Scientist: The target is a reactive intermediate/imine deaminase, and the binder is an antibody Fv.

Target: MNSKKKIDTGGAVMGPYSPGISVKDHIWLSGQIDISQDGIEEQTKGTLTKIDGLLEAAGSSREDLVKVTVLMTDIGFYSTINEVYSEWLGDAMPPARAAYAVRDLPAGALVEIVCEAFRGSGVNES

Starting design: VH: QVQLQESGPGLVKPSETLSLTCTVSGFSVSDNNLHWVRQAPGKGLEWLGVIRRSGSPKYNTPFTSRLTISVDTSKNQFSLKLSSVTAADTAVYYCARGGGNDNPHWGQGTLVTVSS VL: EIVLTQSPDFQSVTPKEKVTITCRASQSVFSRLHWYQQKPDQSPKLLIKHASTLESGIPSRFSGSGSGTDFTLTINSLEAEDAATYYCQQSNKYPYTFGQGTKLEIK

Folding the sequences together gives this model.
Amino acid sequence: MNSKKKIDTGGAVMGPYSPGISVKDHIWLSGQIDISQDGIEEQTKGTLTKIDGLLEAAGSSREDLVKVTVLMTDIGFYSTINEVYSEWLGDAMPPARAAYAVRDLPAGALVEIVCEAFRGSGVNES
Amino acid sequence: QVQLQESGPGLVKPSETLSLTCTVSGFSVSDNNLHWVRQAPGKGLEWLGVIRRSGSPKYNTPFTSRLTISVDTSKNQFSLKLSSVTAADTAVYYCARGGGNDNPHWGQGTLVTVSS
Amino acid sequence: EIVLTQSPDFQSVTPKEKVTITCRASQSVFSRLHWYQQKPDQSPKLLIKHASTLESGIPSRFSGSGSGTDFTLTINSLEAEDAATYYCQQSNKYPYTFGQGTKLEIK
């Protein structure tokens, strides 16, 4: 039997959603934004930091990411988001990714990042 | 089993290029992130840089103009070149395999002395 | 760059005592903080990975704790062979960085 478990960071949510859900080792995170920052570089960094916090609360890490979707309000942000994202990944194997522009994001955010992970998948096994 | 071994000249003259090779077994250099770390005598550990499995290097800020890390997949080796050396570059140099949640593996280290 | 500051720099300790070493990061590294032991003329040896996970083959007297910016390595009941220099290292972002080291000596 596989029950859903809510990933709890103690933070407030702004709607009818869980910040993340796990079922066994599968992890789905709600899209993250950081409107406390101005500009695309700072919002991307803050968003990725929130993702790190959710992954840690799920007993996981960025190494376990299997799919990332990057939503932006202007495709002109793509290169800046990529620079921040690449630096953030560090040694981690890049997950599968989609990236595209949308008309608007919640609360006026410039970027939203949606993640899926599989706990424990980020190891190199021979 | 995973093993890494540094090799190269133990003595390098000032202003010349320090060149080291890390020979590895038990894994492929093309599938891993590969690091160099050094330690000056009596001092702490200093991360020099990495070449990622993508082929993309990243160097520590003080070394960006002098350091090159490269991979030779045919020999299953990766290397370090540090140009314009001074006595401050005298250190034990370690190669290491990084990689996500995996345990890093370190070489034994090799002392390189920069002296006239 | 994330600066890791260890405390103390040096400690002279008696066998069987409990030893605590701290590492403070200049910004959050979550649990991406690792502890190494280094004896003279040897390469660093991983003790603790991801803040609190004991590496295989390491004695259970070693433990680690903390997350975010404040981390602790604890040696419960020090043994003579634990005389060494200890380093924390972060893998949260490049450049990866080490603390300045803590040297433990036996009284």
């Amino acid at each position: 039997m596989n029950s859903k478990k809510k990933i709890d960071t103690g933070g407030a949510v702004m709607g009818p959603y869980s910040p993340g859900i796990s079922v066994k080792d599968h992890i789905w995170l709600s899209g993250q934004i950081d409107i406390s920052q101005d500009g695309i570089e700072e919002q991307t960094k803050g968003t990725l930091t929130k993702i790190d916090g959710l992954l840690e609360a799920a007993g996981s890490s960025r190494e376990d990411l299997v799919k990332v979707t990057v939503l932006m309000t202007d495709i002109g942000f793509y290169s800046t988001i990529n620079e921040v994202y690449s630096e953030w990944l560090g040694d981690a194997m890049p997950p599968a990714r989609a990236a595209y522009a949308v008309r608007d994001l919640p609360a006026g955010a410039l970027v939203e990042i949606v993640c899926e992970a599989f706990r424990g998948s980020g190891v190199n096994e021979s | 089993q995973v093993q890494l071994q540094e090799s190269g000249p133990g003595l390098v003259k000032p202003s010349e290029t320090l060149s080291l090779t890390c020979t590895v077994s038990g894994f492929s250099v093309s599938d891993n992130n590969l690091h160099w770390v050094r330690q000056a005598p009596g001092k702490g550990l200093e991360w020099l840089g990495v070449i990622r499995r993508s082929g993309s290097p990243k160097y520590n800020t003080p070394f960006t103009s002098r350091l090159t890390i490269s991979v030779d997949t045919s020999k299953n080796q990766f290397s370090l070149k540090l140009s314009s050396v001074t006595a401050a570059d005298t250190a034990v140099y370690y190669c290491a395999r990084g990689g996500g949640n995996d345990n890093p593996h370190w070489g034994q280290g090799t002392l390189v002395t920069v002296s006239s | 760059e994330i600066v890791l500051t260890q405390s103390p720099d040096f400690q002279s300790v008696t066998p069987k005592e409990k030893v605590t070493i701290t590492c403070r990061a200049s910004q959050s590294v979550f649990s991406r903080l690792h502890w190494y032991q280094q004896k003279p003329d040897q390469s660093p040896k991983l003790l603790i990975k991801h803040a609190s996970t004991l590496e295989s083959g390491i004695p259970s007297r070693f433990s680690g704790s903390g997350s975010g910016t404040d981390f602790t390595l604890t040696i419960n009941s020090l043994e003579a062979e634990d005389a060494a220099t200890y380093y924390c290292q972060q893998s949260n972002k490049y450049p990866y960085t080490f603390g300045q080291g803590t040297k433990l000596e036996i009284k």

Where is the site?

Colleague: On a largely acidic surface of helices and loops. Numbering is sequential along each chain; binder residues carry VH or VL, and all others are the target's. The structures and binding effects are model predictions, so experiments might show something different.

Scientist: VL Ser31 hydrogen-bonds to target Glu56, while VL Arg32 lies against Arg62 and salt-bridges Glu63. Is VL Ser31→Pro/Arg32→Ala predicted to strengthen or weaken binding?

Colleague: Predicted to weaken it greatly, leaving no reliable pose. Proline cannot donate serine's hydrogen bonds and alanine cannot pair with glutamate, so either loss could matter.

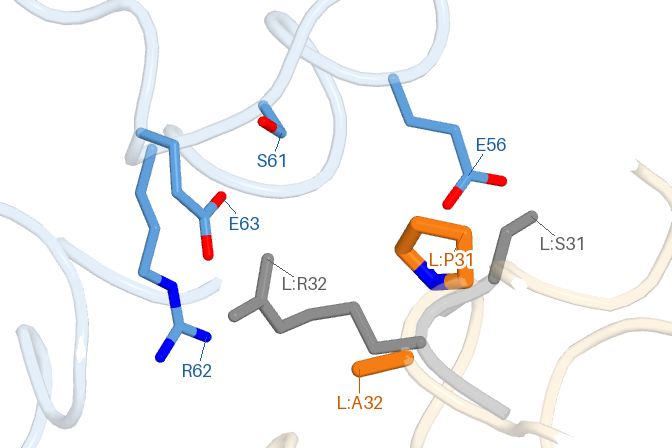
VL Ser31→Pro/Arg32→Ala overlaid on the earlier pose, with old side chains gray, new ones orange, and target Glu56, Arg62 and Glu63 blue. Dashes in these pictures mark polar contacts in a single prediction; a bond that most other predictions lack is treated as absent in the text.

Scientist: VL Phe30 rests on target Thr49, Asp52, Gly53 and Glu56. With VL Phe30→Asn/Arg32→Trp, is predicted binding weaker or stronger than for the baseline, our best design so far?

Colleague: Much weaker, most likely. Its placement is uncertain, but giving up both the helix packing and the Glu63 salt bridge is a plausible cause.

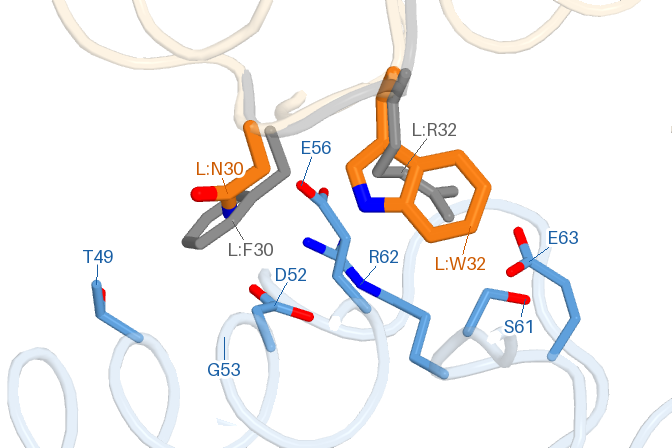
VL Phe30→Asn/Arg32→Trp overlaid on the earlier pose, near target Thr49, Glu56 and Glu63.

Scientist: VL Asn92 hydrogen-bonds to target Arg62, and VL Tyr94 to Gly90 and Asp91. I only have budget for improvements. Does VL Asn92→Met/Tyr94→Arg qualify?

Colleague: It doesn't; predicted binding falls sharply, without a dependable pose. Methionine lacks asparagine's polar amide, and arginine may replace the ring poorly against Gly90.

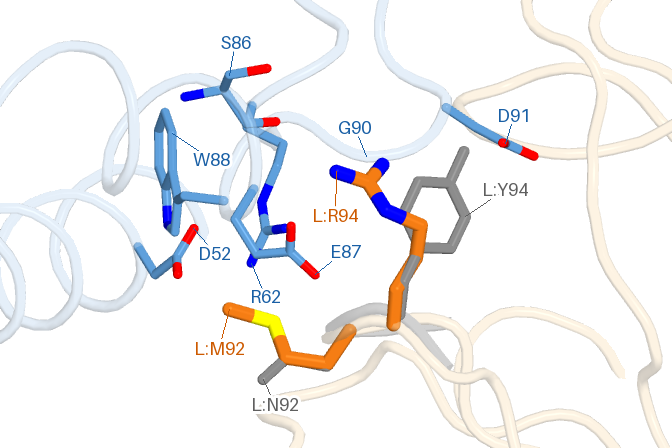
VL Asn92→Met/Tyr94→Arg overlaid on the earlier pose, near target Arg62, Gly90 and Asp91.

Scientist: VH Gly98 grazes target Asp91, while VL Tyr96 presses against it and bonds to its backbone. I'm considering ordering VH Gly98→Lys/VL Tyr96→Leu. Better or worse?

Colleague: Far worse; modelled binding drops and no clear arrangement emerges. Leucine cannot make tyrosine's hydrogen bond, and lysine may crowd the space around glycine.

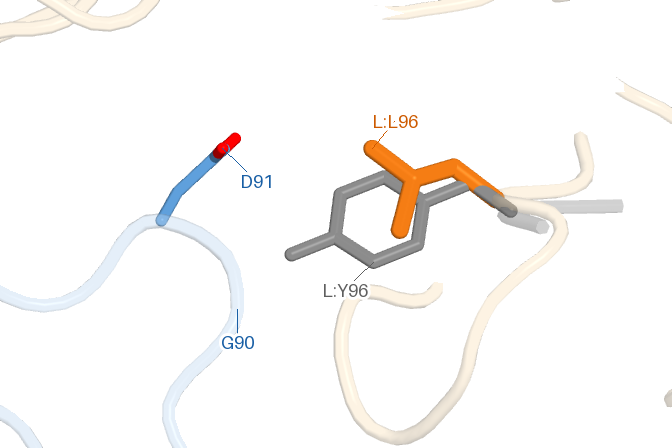
VL Tyr96→Leu beside target Gly90 and Asp91.

Scientist: Back at the contacts with target Arg62, Gly90 and Asp91, good or bad for predicted binding: VL Asn92→His/Tyr94→Phe?

Colleague: Very good, by prediction, and this becomes the baseline. VL His92 keeps the bonds to Arg62, and VL Phe94 still covers Gly90 without tyrosine's hydrogen bonds. VH Arg52 and VH Arg97 gain bonds to the backbones of Ser86 and Glu125, respectively. The ring may matter more than its hydroxyl, though neither mutation can be credited alone.

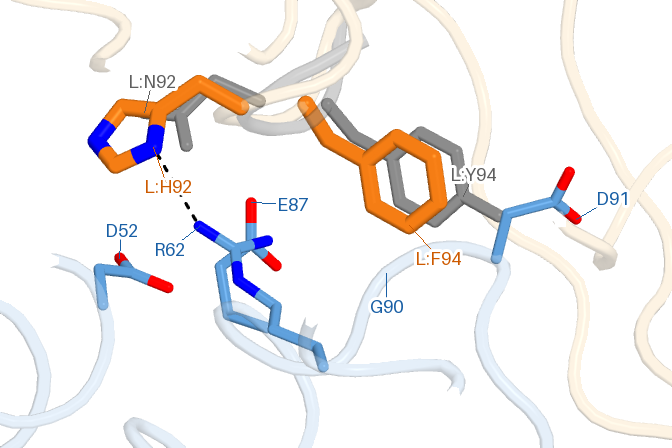
VL Asn92→His/Tyr94→Phe with target Arg62, Gly90 and Asp91.

Scientist: VH Arg97 now touches target Asn124 as well as Glu125, and VL Arg32 still pairs with Glu63. Is VH Arg97→Ser/VL Arg32→Gln expected to strengthen or weaken binding?

Colleague: It is predicted to weaken it greatly. Serine makes no lasting contact, while glutamine stays against Arg62 and hydrogen-bonds to Glu63. A neutral bond may be a poor substitute for the salt bridge, but the lost VH contacts could also be responsible.

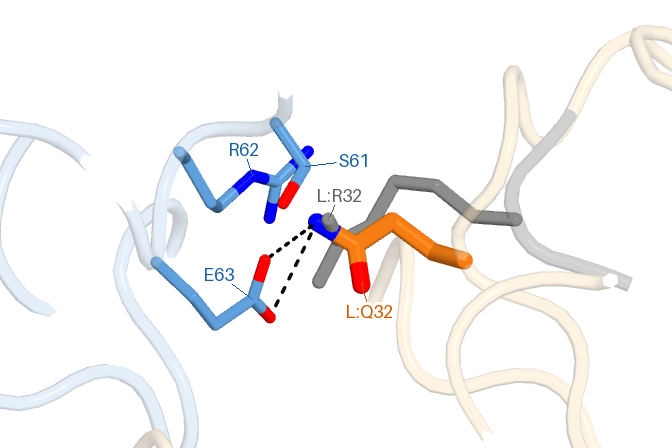
VL Arg32→Gln beside target Ser61, Arg62 and Glu63.

Scientist: VL Phe30→Glu/His92→Asp replaces the ring on the target helix and the partner of Arg62. Is the expected binding weaker or stronger?

Colleague: Much weaker, most likely, with no trustworthy pose. Although aspartate could pair with Arg62, both new acids probably meet repulsion around Asp52 and Glu56.

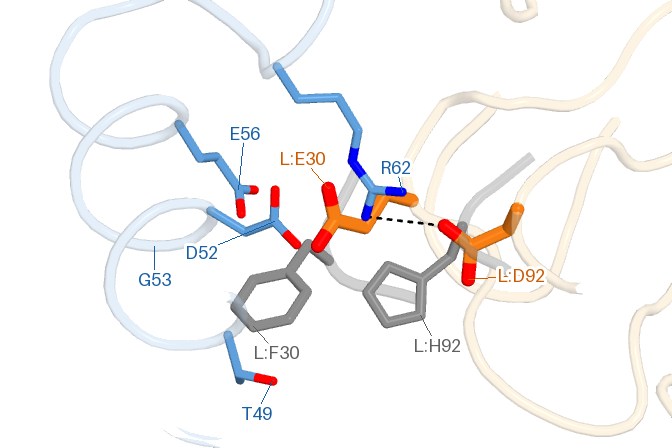
VL Phe30→Glu/His92→Asp with target Asp52, Glu56 and Arg62.

Scientist: VL Arg32→Thr/His92→Trp changes two residues touching target Arg62. Does it earn a place in my budget?

Colleague: It doesn't; computed binding drops steeply, and the placement is unresolved. Threonine cannot salt-bridge Glu63, and tryptophan may be too bulky beside Arg62.

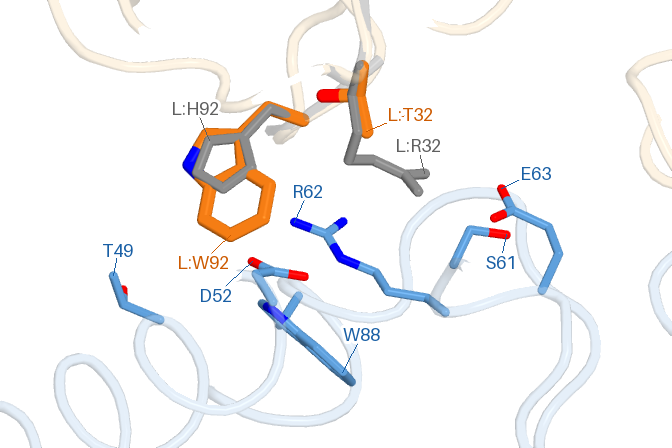
VL Arg32→Thr/His92→Trp overlaid on the earlier pose, near target Arg62, Glu63 and Trp88.

Scientist: VL Phe30→Gly/Arg32→Gly removes side chains that meet the target helix and Glu63. If I order it, should I expect better or worse binding?

Colleague: Expect far worse. The modelled binder moves elsewhere, its glycines only brushing the patch of Asp74, Gly76 and Phe77. The missing side chains probably help hold the original orientation.

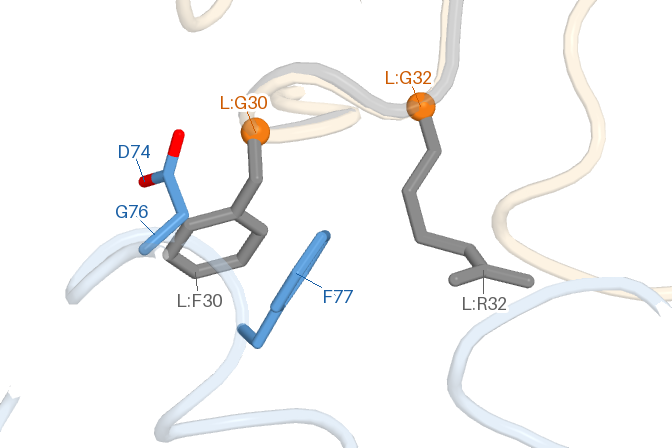
VL Phe30→Gly/Arg32→Gly near target Asp74, Gly76 and Phe77, with the old binder superimposed on the new pose.

Scientist: VH Asn32 lightly touches target Asn124 and Glu125, and VL Phe30 covers the helix. Good or bad: VH Asn32→Asp/VL Phe30→Asp?

Colleague: Bad, the prediction says. The pose shifts and neither aspartate holds a contact. Lost ring packing and added negative charge near an acidic surface could both contribute.

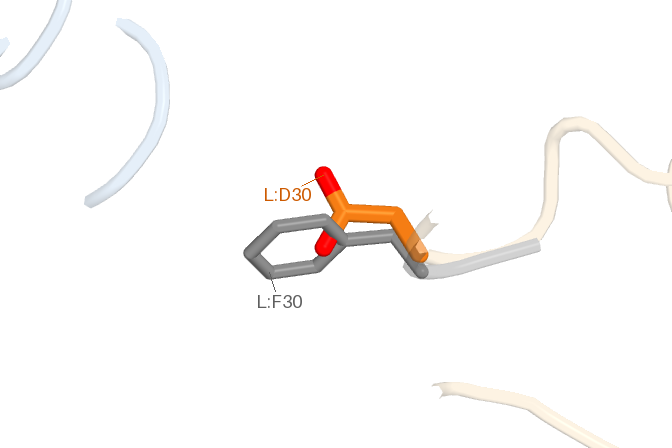
VL Phe30→Asp, with the old binder superimposed on the new pose and no target residue near enough to draw.

Scientist: VH Arg52 bonds to the backbones of target Ser86 and Gly90. Is VH Asn32→Asp/Arg52→Ser predicted to strengthen or weaken binding?

Colleague: Neither; predicted binding stays about the same, so the baseline stands. Neither new residue keeps a contact, but the pose shifts and VH Arg53 gains contacts with Asp91 and Pro94, perhaps compensating.

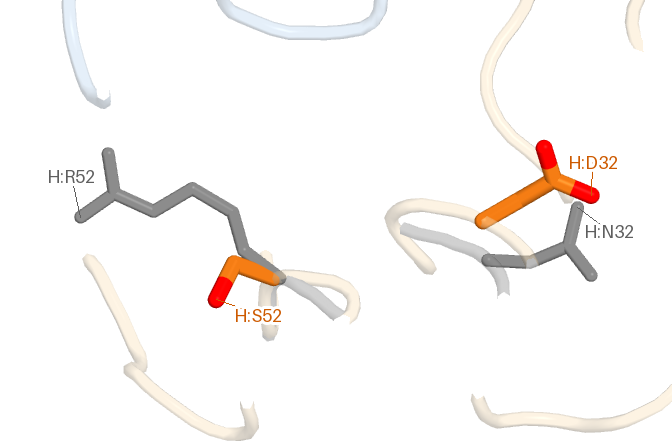
VH Asn32→Asp/Arg52→Ser, with the old binder superimposed on the new pose and no target residue near enough to draw.

Scientist: VH Asp102 lies against target Val123 and hydrogen-bonds to Asn124. With VH Asp102→Leu/VL Phe30→His, which also changes the ring on the helix, is predicted binding weaker or stronger?

Colleague: Weaker, most likely. Leucine bonds to Asn124 through its own backbone and touches Glu125. Histidine meets Asp52 and bonds to Glu56, but no longer covers Thr49 or Gly53. The new contacts may not repay the lost packing and aspartate bonding.

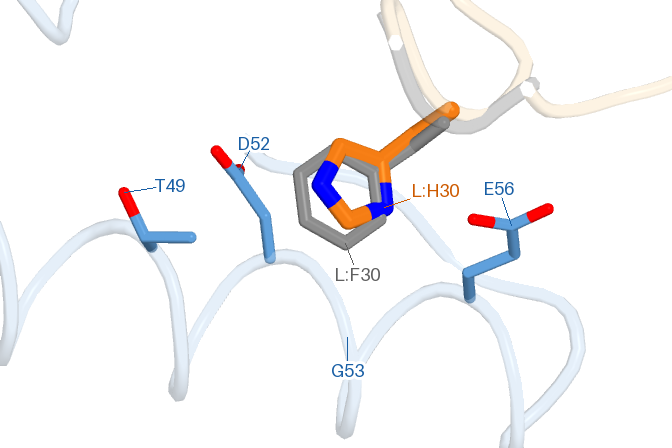
VL Phe30→His with target Thr49, Asp52, Gly53 and Glu56.

Scientist: VL Phe30→Pro/Arg32→Gly again replaces the helix contact and the Glu63 partner. Does it qualify as an improvement?

Colleague: It doesn't; predicted binding goes down. The binder adopts another pose, with proline against Gly76 and Phe77 and glycine out of contact. This again suggests that the original pair positions the binder.

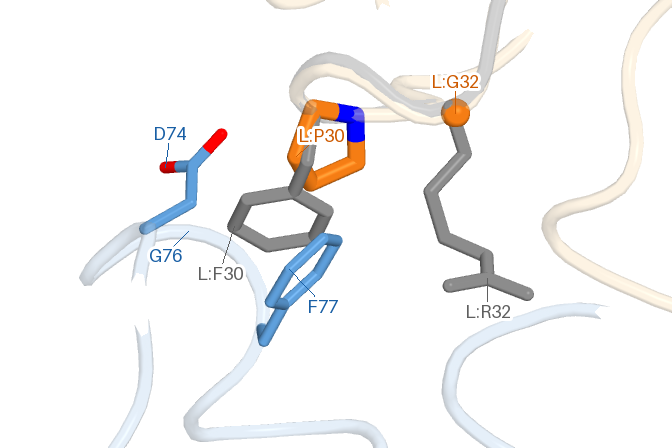
VL Phe30→Pro/Arg32→Gly near target Asp74, Gly76 and Phe77, with the old binder superimposed on the new pose.

Scientist: VH Asn101 hydrogen-bonds to target Ser61, Asp64 and Gly122, and VL Phe94 covers Gly90. Before I order VH Asn101→Ala/VL Phe94→Ser, is it better or worse?

Colleague: Far worse in the prediction. The pose shifts, alanine loses touch with the target, and serine bonds to Glu87. That bond probably cannot replace both a polar network and a ring's packing.

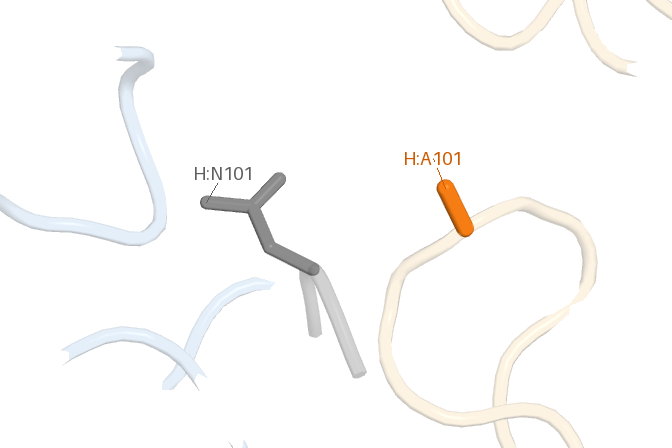
VH Asn101→Ala, with the old binder superimposed on the new pose and no target residue near enough to draw.

Scientist: VH Asn33 hydrogen-bonds to target Asp91, and VH Arg52 to Ser86 and Gly90. Good or bad: VH Asn33→Lys/Arg52→Leu?

Colleague: Very bad, as modelled, with no convincing pose. Lysine complements Asp91 in charge but may be too long, and leucine's side chain offers no hydrogen bonds.

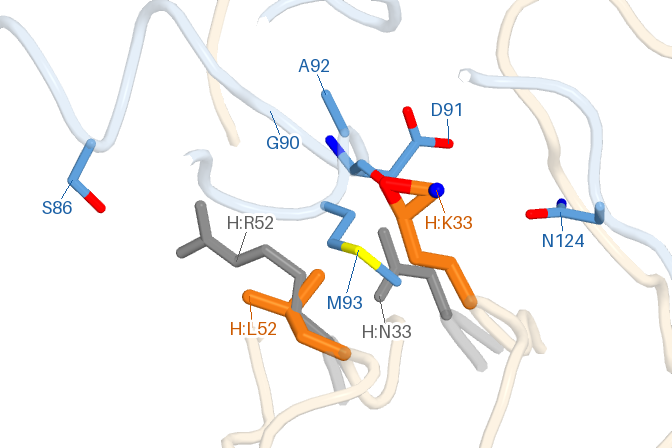
VH Asn33→Lys/Arg52→Leu with target Ser86, Gly90 and Asp91.

Scientist: VH Arg52→Gln/VL Thr53→Asn changes that same arginine and a threonine with no stable target contact. Is it expected to strengthen or weaken binding?

Colleague: It is predicted to strengthen it, and becomes the baseline. Glutamine only skims Ser86 and Glu87, and asparagine stays out of contact, so their own contacts don't explain the gain. Neighboring VH Arg53 gains bonds to the Gly90 and Asp91 backbones, which may help.

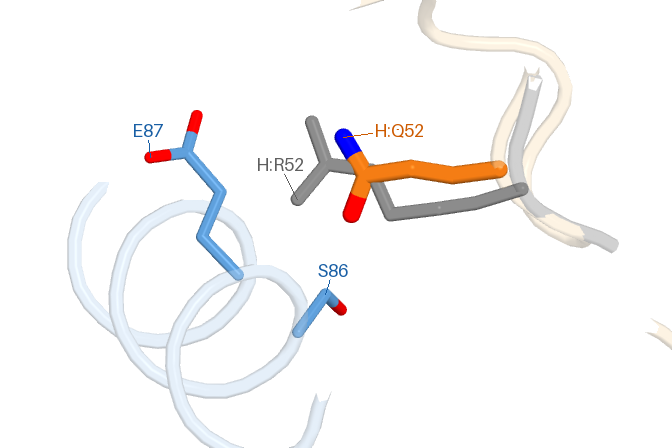
VH Arg52→Gln near target Ser86 and Glu87, with the old binder superimposed on the new pose.

Scientist: VH Asn33 now bonds to target Gly90 and Asp91, while VH Asn103 holds no contact. Does VH Asn33→Thr/Asn103→Arg make predicted binding weaker or stronger?

Colleague: Stronger, most likely, and both mutations are kept. Threonine bonds to Asp91 and nestles against it, while arginine just reaches Glu125. VH Gln52 gains a bond to Ser86, VL Phe94 packing against Gly90, and VL Tyr96 a bond to Asp91's backbone. A snugger fit or favorable charge could explain it.

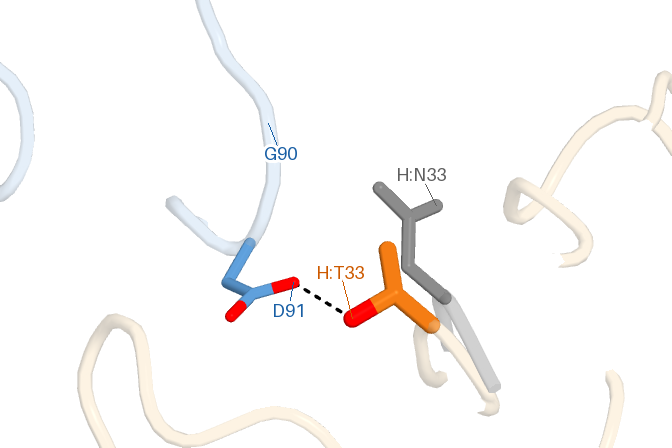
VH Asn33→Thr beside target Gly90 and Asp91.

Scientist: Which design is best overall?

Colleague: The one combining VH Asn33→Thr/Arg52→Gln/Asn103→Arg with VL Thr53→Asn/Asn92→His/Tyr94→Phe, predicted to bind far better than the start.

Final design: VH: QVQLQESGPGLVKPSETLSLTCTVSGFSVSDNTLHWVRQAPGKGLEWLGVIQRSGSPKYNTPFTSRLTISVDTSKNQFSLKLSSVTAADTAVYYCARGGGNDRPHWGQGTLVTVSS VL: EIVLTQSPDFQSVTPKEKVTITCRASQSVFSRLHWYQQKPDQSPKLLIKHASNLESGIPSRFSGSGSGTDFTLTINSLEAEDAATYYCQQSHKFPYTFGQGTKLEIK

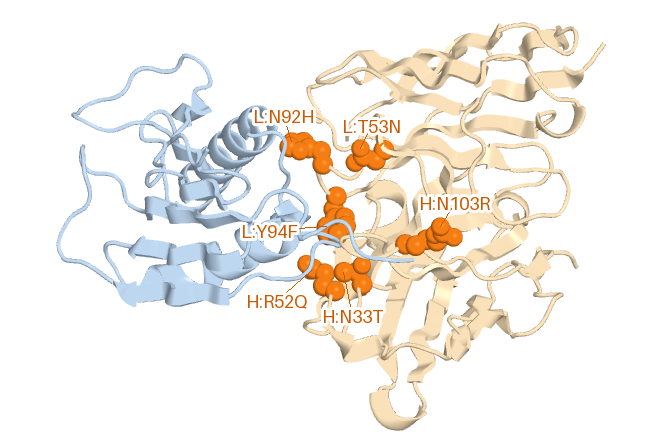
The final complex, with the target pale blue, the binder pale orange and side chains that differ from the start as orange spheres.

Scientist: What does this target want from a binder?

Colleague: The mutations come in pairs, so individual preferences are inferences. The predictions favor phenylalanine at VL 30 against the helix from Thr49 to Glu56, and at VL 94 against Glu87 and Gly90. Nearby, they favor VL Ser31 bonding to Glu56, positive VL Arg32 pairing with Glu63, and a moderately sized polar partner for Arg62, such as VL His92.

Around Asp91, they favor hydrogen-bond donors that fit closely: VH Thr33, VH His35 and VL Tyr96, with VH Arg53 holding the loop's backbone. VH Lys58 pairs with Glu83 and Glu87, VH Gln52 bonds to Ser86, and polar VH Asn101 and VH Asp102 engage the loop around Asn124.

They disfavor combinations that put acids at VL 30, strip away the rings or the Glu63 salt bridge, or push long side chains toward Asp91, even positively charged ones.